The target was a rhodanese-like domain-containing protein.

Target sequence: MNRLDYFKARLEANMSPMEYRKAKKEHPENYVLVDVRVGPVTVRKEVLEGATVIPLNELQDRMSELPKEKTIVLYCWDTWCTLASKAAVLLLENGFDAKELYGGLAAWKTLDFPTLGLSEEASSSNGDSGVDCEC

Starting antibody Fv, with VH and VL each numbered sequentially: VH: QVQLVQSGAEVKKPGASVKVSCKAFGYNFLDHAIHWVRQAPGQGLEWVGWISPSKDKTNYAQKFQGRVTMTRDTSISTAYMELSRLRSDDTAVYYCARDLFNPKTEQIWGQGTMVTVSS VL: DIQMTQSPSSVSASVGDRVTIACRASESINKFLNWYQQRPGKAPQLLIYAASKLQSGVPSRFSGSGSGTDFTLTINSLQPEDFATYYCQQYYGNGSTFGGGTKLEIK

A model of the two together, with the target as the first chain:
């Protein structure tokens, strides 16, 4: 893969928070935002507004809950967190259209976009009861 | 109300083409894929293919590659399936449908279009 | 394309009976499987999605199970309206295939 191909692929594989919000506003039923962070609710604390919570370690068993006809937009903590990229690989290998939300939670918050508190009910679909902040 | 309304029955000779239309009502057409499924008389269901909601990407069942074209006209919320080089075993009811791969969303099926291919 | 083998092709049963219909995929499809009911002259109606999830408005006497290659639809305590044809559908990968169907007839 040459440098031109890499940057074209990177643009195709990602949406910025601004691009996502514009696209969601224009086509509200065409996108599903998925939070793939792992670890307890007390560490994760909050979720992007409108996100579905499916930790990466649950995604293999729960990906059939996601629509193959929509664009799945995946996020983690920040650019250093590889979980969203790993989730995108898994979903793309299984016939989904998947993109990463560039910059994750950190970029979203830097842009002062809304978040919601993460409750036990919002995370109750998680099977992971361990404490793990590793990305 | 959300519905899909298909064009009327067609009678064709072998070797001809048919183009079936599927007009959408009551939802944002750009946000949902359209699938085509056929059923020969007295037979089971057969998935023909789909056109995705973004960038008009298509995927066809292997059996129909090279003979089917799926398009849409977003200005009139209408999807089309064109099947060429018709033969007698293409005689079937052709359904359009929304959201076959979209869990948690109600599927919407058109009323079906009978296509008869006879010499 | 992934082949879906559905059995039996037909079954006769009485109101109140329990019926099990099987569907087998030629390769693993995870849980990407739908079950449909089709009445004569009508479009199919979704009963079960994701192998085991009951569609809204579908009676709880319907249930689905399985993962990978082997799947079942179970109808507990058959009702008169349940006599129809049933299809499985895989939606793994970029395409889809249906099973051959199971006609459920009144005994």
């Amino acid at each position: 893969m040459n440098r031109l191909d890499y940057f074209k692929a990177r643009l195709e594989a990602n949406m910025s928070p601004m691009e996502y919000r514009k696209a969601k506003k224009e086509h509200p039923e065409n996108y599903v935002l998925v939070d793939v962070r792992v670890g307890p609710v007390t560490v994760r604390k909050e979720v992007l507004e409108g996100a579905t919570v499916i930790p990466l370690n649950e995604l293999q068993d729960r990906m059939s809950e996601l629509p193959k006809e929509k664009t799945i937009v995946l996020y983690c903590w920040d650019t250093w967190c590889t979980l969203a990229s790993k989730a995108a690989v898994l979903l793309l290998e299984n016939g989904f259209d998947a993109k990463e939300l560039y910059g994750g939670l950190a970029a979203w918050k830097t842009l002062d976009f809304p978040t919601l508190g993460l409750s036990e009910e919002a995370s109750s679909s998680n099977g992971d009861s361990g404490v793990d902040c590793e990305c | 109300q959300v519905q899909l309304v298909q064009s009327g029955a067609e009678v064709k000779k072998p070797g001809a083409s048919v183009k079936v239309s599927c007009k959408a009502f009551g939802y944002n057409f750009l946000d949902h894929a359209i699938h085509w499924v056929r059923q020969a008389p007295g037979q089971g269901l057969e998935w023909v293919g789909w056109i995705s909601p973004s960038k008009d990407k298509t995927n066809y069942a292997q059996k129909f590659q090279g003979r089917v074209t799926m398009t849409r006209d977003t200005s009139i919320s209408t999807a089309y399936m064109e099947l060429s080089r018709l033969r007698s075993d293409d005689t079937a009811v052709y359904y359009c449908a929304r959201d076959l791969f979209n869990p948690k969303t109600e599927q919407i099926w058109g009323q079906g279009t009978m296509v008869t291919v006879s010499s | 394309d992934i082949q879906m083998t559905q059995s039996p092709s037909s079954v006769s049963a009485s109101v109140g009976d329990r019926v099990t219909i099987a569907c087998r995929a030629s390769e693993s499809i995870n849980k990407f499987l739908n079950w449909y009911q089709q009445r004569p002259g009508k479009a199919p109606q979704l009963l079960i999605y994701a192998a085991s999830k009951l569609q809204s408005g579908v009676p709880s006497r319907f249930s689905g199970s399985g993962s990978g290659t082997d799947f079942t639809l179970t109808i507990n305590s058959l009702q008169p309206e349940d006599f129809a044809t049933y299809y499985c559908q895989q939606y793994y990968g970029n395409g889809s295939t249906f099973g051959g169907g199971t006609k459920l007839e009144i005994k």

All structures and binding changes described here were predicted by computation, not measured.

Trial 1 paired VH L30N with VH S54K. In CDR-H1, L30 rested against target H27, while S54 in CDR-H2 had no stable contact with the target. Put simply, the pair was predicted to make the antibody stick more tightly, and this variant became the incumbent, the design on which further mutations were built.

VH N30 let go of the target, but VH K54 formed a salt bridge with target D97. Nearby, VH N102 gained contact with target E69, and VH D31 lost its hold on target E29. Placing a long, positive side chain within reach of an acidic one plausibly helped, although neither mutation was tested alone.

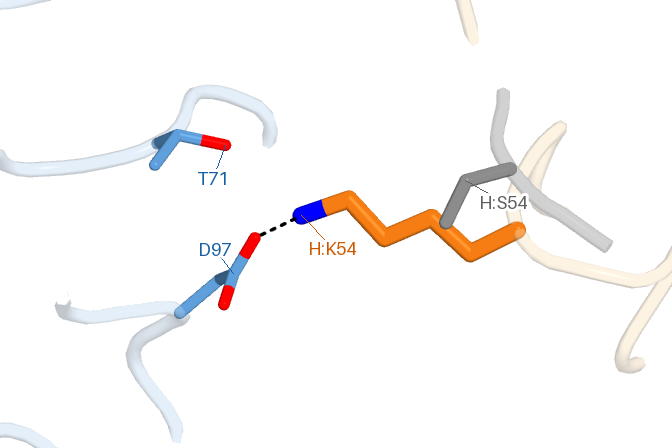
VH S54K beside target T71 and D97, with the earlier binder overlaid on the new pose, the old side chain in gray, the new one in orange and target residues in blue. Only one of the repeated predictions is pictured each time, with dashes for its possible hydrogen bonds; the discussion ignores those that don't recur across predictions.

Trial 2 made VH N102A in CDR-H3. The asparagine had lain against target P67 and E69 and hydrogen-bonded to the E69 backbone. The computed binding outlook was positive, and N102A joined L30N and S54K in the incumbent.

The alanine only grazed target P67, E69 and K70, so added contact did not explain the gain. Perhaps fitting a polar amide against this loop had cost more, in crowding or lost water, than its hydrogen bond repaid.

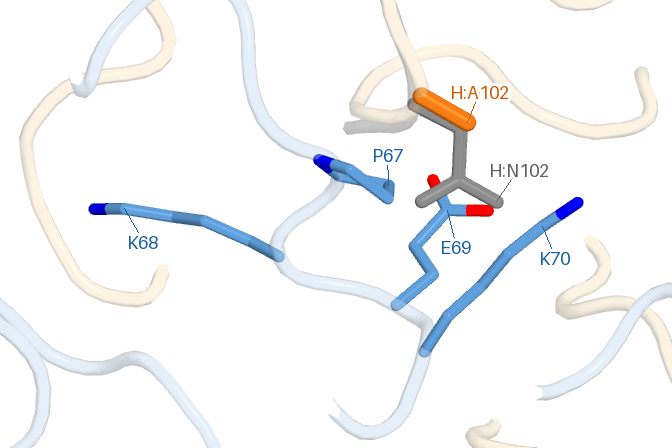
VH N102A with target P67, K68, E69 and K70.

Trial 3 introduced VH D31S in CDR-H1, where the aspartate hydrogen-bonded to target H27 and sat against target H27, E29 and N30. Against the target, the variant performed worse than the incumbent in the predictions and was set aside.

Serine made just a hydrogen bond to target N30. The shorter, uncharged side chain probably could not span this loop or replace the carboxylate as a partner for the histidine.

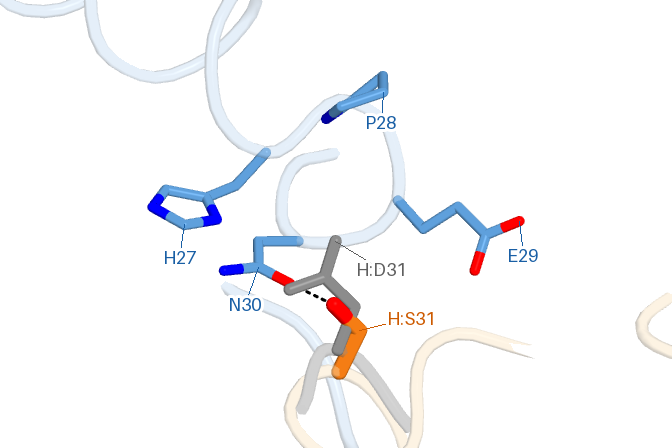
VH D31S with target H27, P28, E29 and N30.

Trial 4 combined VH P53L in CDR-H2 with VL F32L in CDR-L1. The proline only brushed target E69, whereas the phenylalanine nestled among target M63, S64, K68 and F96. Compared with the incumbent, the pair was predicted to reduce affinity sharply and was not kept.

VH L53 made only glancing contact with target N30. VL L32 retained target S64 and K68 but no longer reached M63 or F96, and VL Y91 lost its hydrogen bond to the target S64 backbone. Removing a ring from that hydrophobic patch was a plausible cause, though replacing a rigid proline may also have mattered.

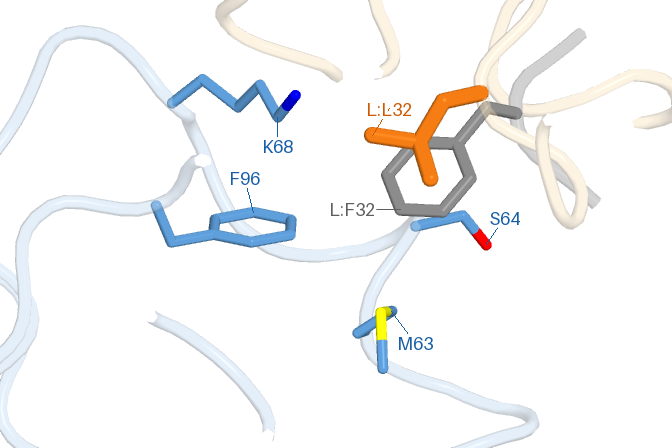
VL F32L with target M63, S64, K68 and F96.

Trial 5 tested VH A102D, replacing the alanine that lightly touched target P67, E69 and K70. In simple terms, the modelled antibody stuck less tightly, so alanine stayed.

The aspartate formed a salt bridge with target K70 but also brought its negative charge close to target E69, and VH P103 lost contact with target P67. Repulsion and crowding may have outweighed the new bridge. Together with trial 2, this suggested that the position suited a small, nonpolar side chain.

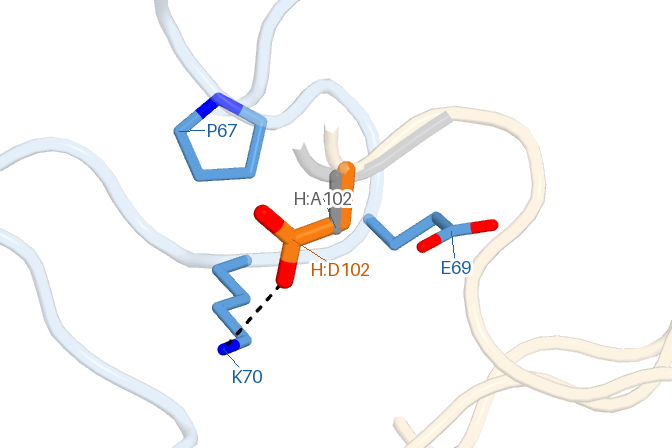
VH A102D with target P67, E69 and K70.

Trial 6 joined VH F101L to VL F32Y. In CDR-H3, F101 hydrogen-bonded through its backbone to target K68 and E69 and leaned on E69, while VL F32 occupied the patch of target M63, S64, K68 and F96. The predicted outlook for binding was strongly negative, and the incumbent stood.

Both replacements kept their predecessors' contacts. Elsewhere, VH D99 gained a salt bridge with target K70, but hydrogen bonds from VL N30 to the target Q60 backbone and from VL Y92 to target N94 disappeared. The added hydroxyl might have shifted how VL sat, but its effect could not be separated from that of F101L.

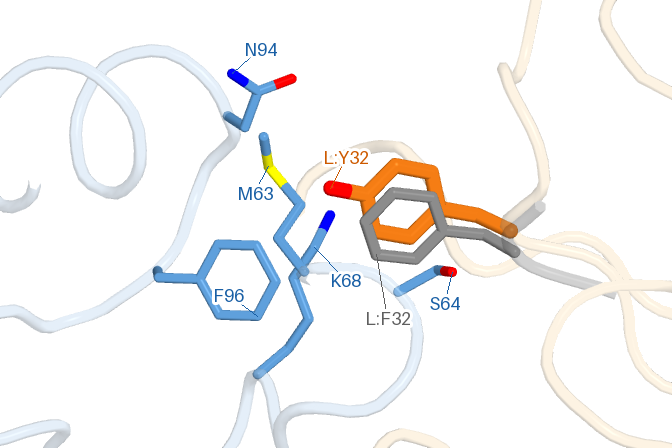
VL F32Y with target M63, S64, K68, N94 and F96.

Trial 7 made VH F101E alone, changing the same phenylalanine whose backbone held target K68 and E69. The variant's computed binding was on par with that of the incumbent, which was retained.

Glutamate preserved the backbone hydrogen bonds and still lay against target E69 despite their like charges, while VH D31 gained hydrogen bonds to target E29 and K70. VH position 101 therefore seemed to work largely through its main chain, with the aromatic ring dispensable.

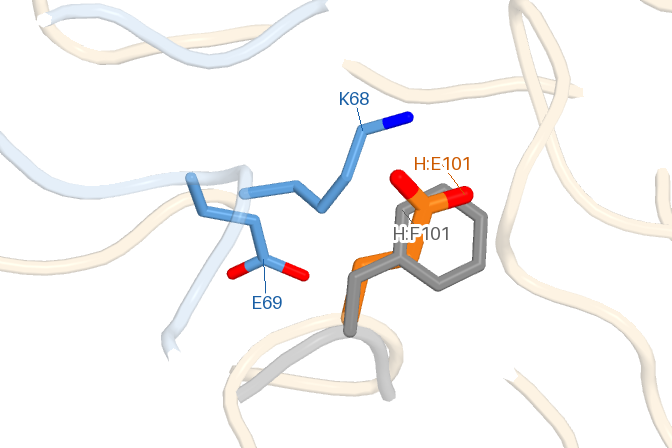
VH F101E with target K68 and E69.

Trial 8 moved one residue along CDR-H3 to VH L100Y. The leucine's backbone had hydrogen-bonded to target E69. Relative to the incumbent, the mutation was expected to lower affinity, and it was dropped.

Tyrosine made no lasting contact with the target, and VH P103 came away from target P67. The larger side chain may have displaced the loop, which would explain how a side-chain change broke a backbone bond.

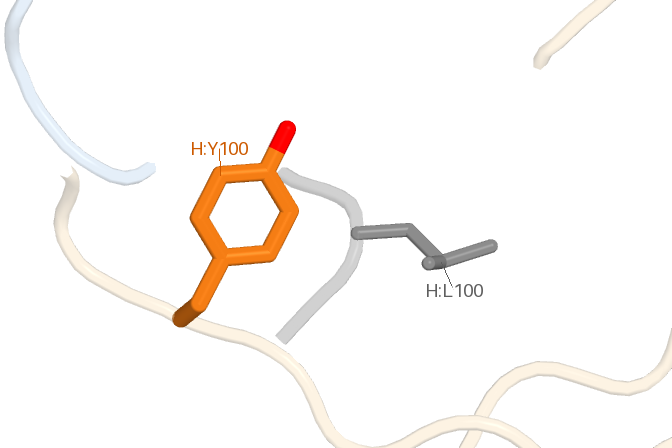
VH L100Y, with the earlier binder overlaid on the new pose and no target residue near enough to draw.

Trial 9 placed VL A50F in CDR-L2, where alanine sat against target S64 and E65. Put simply, the antibody was predicted to stick far less tightly, and the mutation was discarded.

The phenylalanine touched target M63 and S64 but not E65. Contacts also changed farther away: VL N30 lost target Q60, VH P103 lost target P67, and VH H32 lost target E29. A bulky ring so close to the target helix probably pushed the antibody into a poorer fit, despite some new VH contacts.

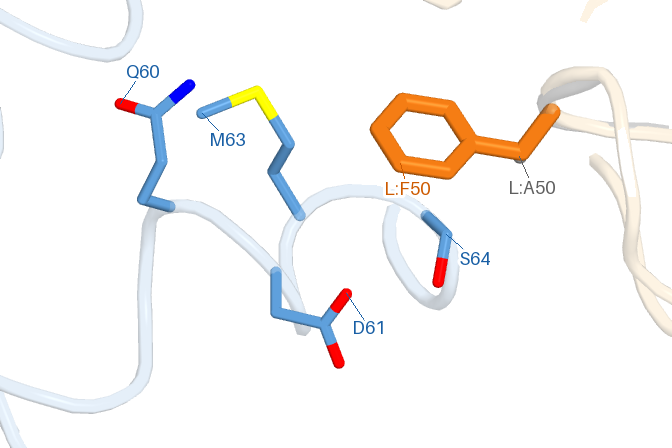
VL A50F with target Q60, D61, M63 and S64, the earlier binder overlaid on the new pose.

Trial 10 examined VH H35Y in CDR-H1. The histidine both touched and hydrogen-bonded to target E69. The modelled binding outlook was strongly negative, so histidine remained.

Tyrosine made the same kinds of contact, but the bond from the VH L100 backbone to target E69 vanished. The longer side chain may have nudged the glutamate out of position, although the contacts only partly explained so large a loss.

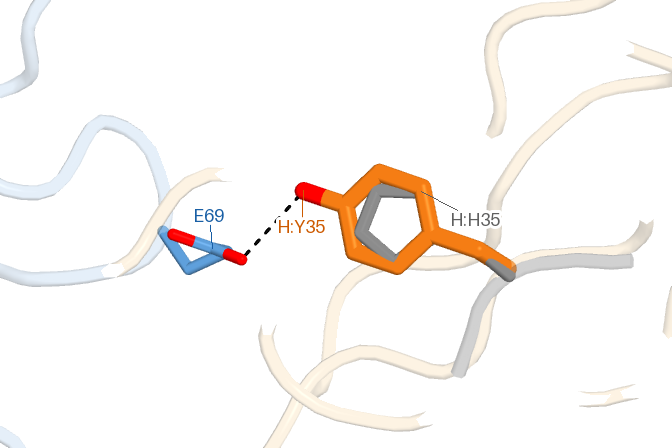
VH H35Y with target E69.

Trial 11 coupled VH F101H with VL K53Y. The phenylalanine held target K68 and E69 through its backbone and rested on E69, while the CDR-L2 lysine scarcely reached target E65. Against the target, this variant was predicted to perform worse than the incumbent, and neither mutation was carried forward.

VL Y53 gained packing and a hydrogen bond with target E65. VH H101 kept its backbone bonds but stopped resting on target E69, which also lost its bond to VH L100. A looser grip on E69 may have outweighed the gains, though neither mutation could be singled out.

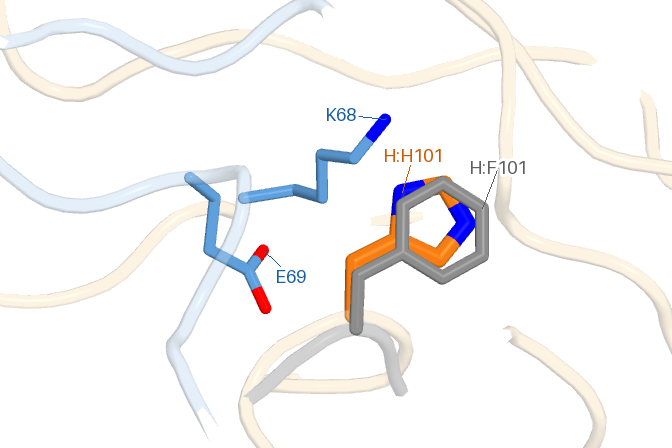
VH F101H with target K68 and E69.

Trial 12 made VL S96L in CDR-L3, at a serine with no persistent target contact. Compared with the incumbent, it was predicted to reduce affinity and was left out.

Leucine did not engage the target either, and the only contact change was that VH F101 settled against target K68. The contacts did not explain this result.

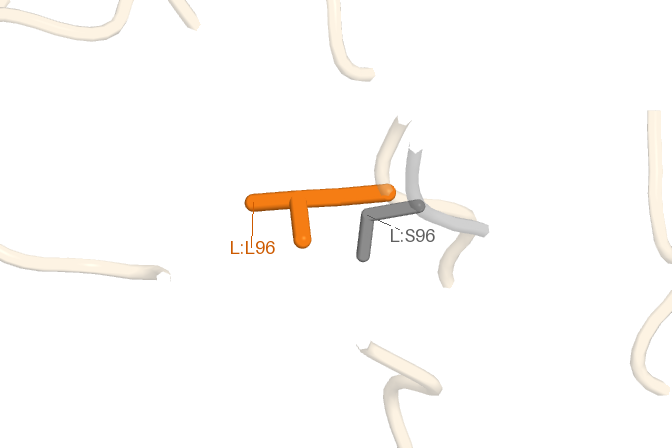
VL S96L, with no target residue close enough to show.

Trial 13 introduced VL Y92L, also in CDR-L3. The tyrosine hydrogen-bonded to target N94 through its side chain and to target K68 through its backbone. In short, the mutation made the modelled antibody stick less tightly, and tyrosine was kept.

Leucine lost both bonds and merely skimmed target K68. It had no polar group to offer N94, and losing that anchor probably loosened the backbone contact too.

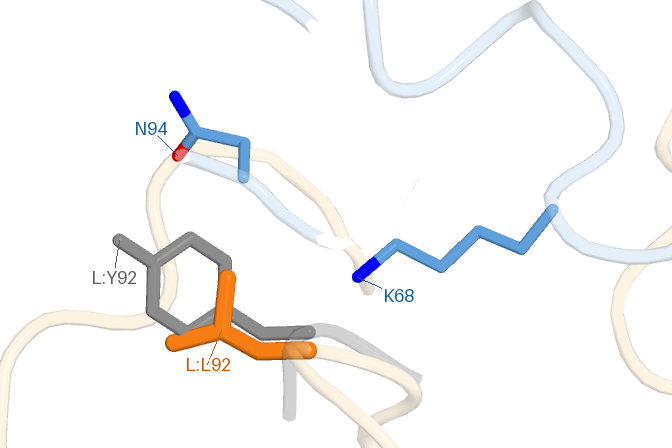
VL Y92L with target K68 and N94.

Trial 14 combined VH P103A with VL F32L. The CDR-H3 proline lay along target E65, L66 and P67, and the phenylalanine against target M63, S64, K68 and F96. The computed outlook for binding was strongly negative, leaving the incumbent unchanged.

VH A103 lost target P67, VL L32 lost target M63 and K68, and VL Y91 no longer bonded to the target S64 backbone. The resemblance to trial 4 cast suspicion on F32L, but that mutation was never tested alone, and removing the proline could have relaxed CDR-H3.

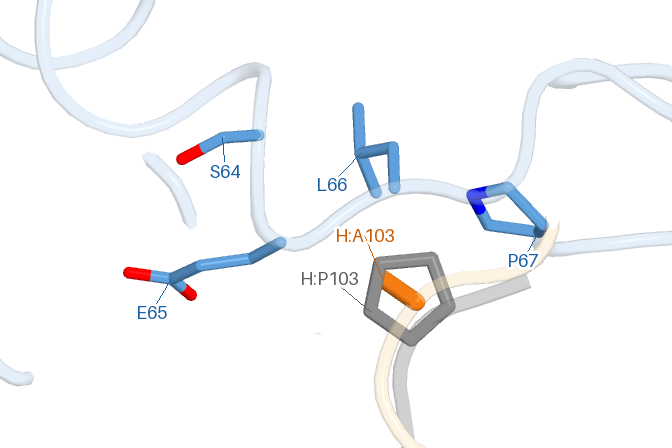
VH P103A with target S64, E65, L66 and P67.

Trial 15 paired VH A33R in CDR-H1 with VL A50Q. The VH alanine touched target E69, and the VL alanine touched target S64 and E65. In the predictions, the variant performed far worse than the incumbent and was not adopted.

VH R33 hydrogen-bonded to the target K68 backbone and lay against E69 without forming a salt bridge, while VH W50 lost its contact with that glutamate. VL Q50 kept only target S64, whose backbone lost its bond to VL Y91. Either larger side chain, or both, may have crowded a space suited to alanine.

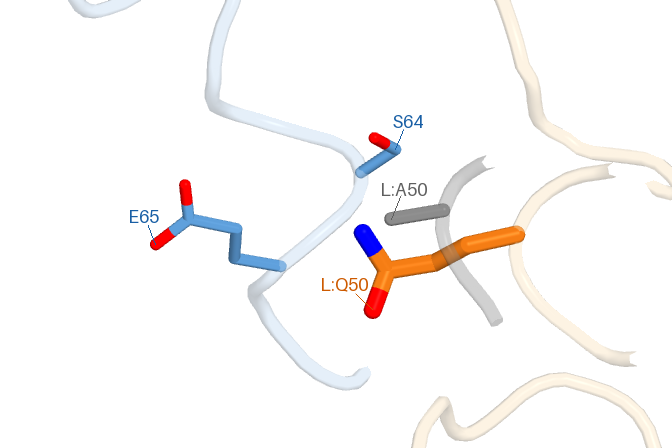
VL A50Q with target S64 and E65.

The best design overall was the incumbent from trial 2, carrying VH L30N, S54K and N102A. It was predicted to bind far better than the starting antibody, and its interface was modelled with confidence.

Final sequence: VH: QVQLVQSGAEVKKPGASVKVSCKAFGYNFNDHAIHWVRQAPGQGLEWVGWISPKKDKTNYAQKFQGRVTMTRDTSISTAYMELSRLRSDDTAVYYCARDLFAPKTEQIWGQGTMVTVSS VL: DIQMTQSPSSVSASVGDRVTIACRASESINKFLNWYQQRPGKAPQLLIYAASKLQSGVPSRFSGSGSGTDFTLTINSLQPEDFATYYCQQYYGNGSTFGGGTKLEIK

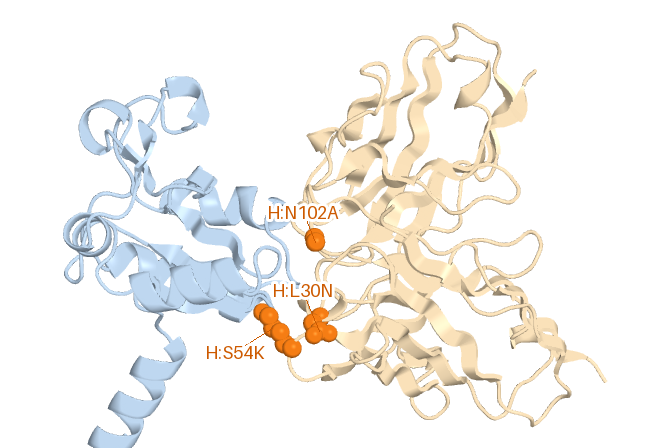
The whole final complex, with the target in pale blue, the antibody in pale orange and side chains that differ from the start as orange spheres.

Taken together, the predictions favored a binder centered on target K68 and E69. VH A33, H35 and W50 surrounded the glutamate, while the backbones of VH L100 and F101 and of VL Y91, Y92 and G93 hydrogen-bonded to this stretch of loop. Beside it, the preferred design placed VL F32 against target M63 and F96 and VH P103 along target E65 to P67, although those positions were changed only in paired mutations. At the edges, it offered polar partners: VH D31 for target H27, VL Y92 for target N94, and a positive VH K54, introduced together with VH N30, for target D97 and T71.

The predictions also favored keeping alanine at VH 102 and VL 50, while VH 101 tolerated glutamate with its backbone bonds intact. They argued against extra bulk at VH 35, VH 100 and VL 50, against a negative charge at VH 102, and against removing the hydrogen-bonding groups that reached target H27 and N94. On this target, a new salt bridge or hydrogen bond was not enough to improve predicted binding when the fit around P67 to E69 suffered.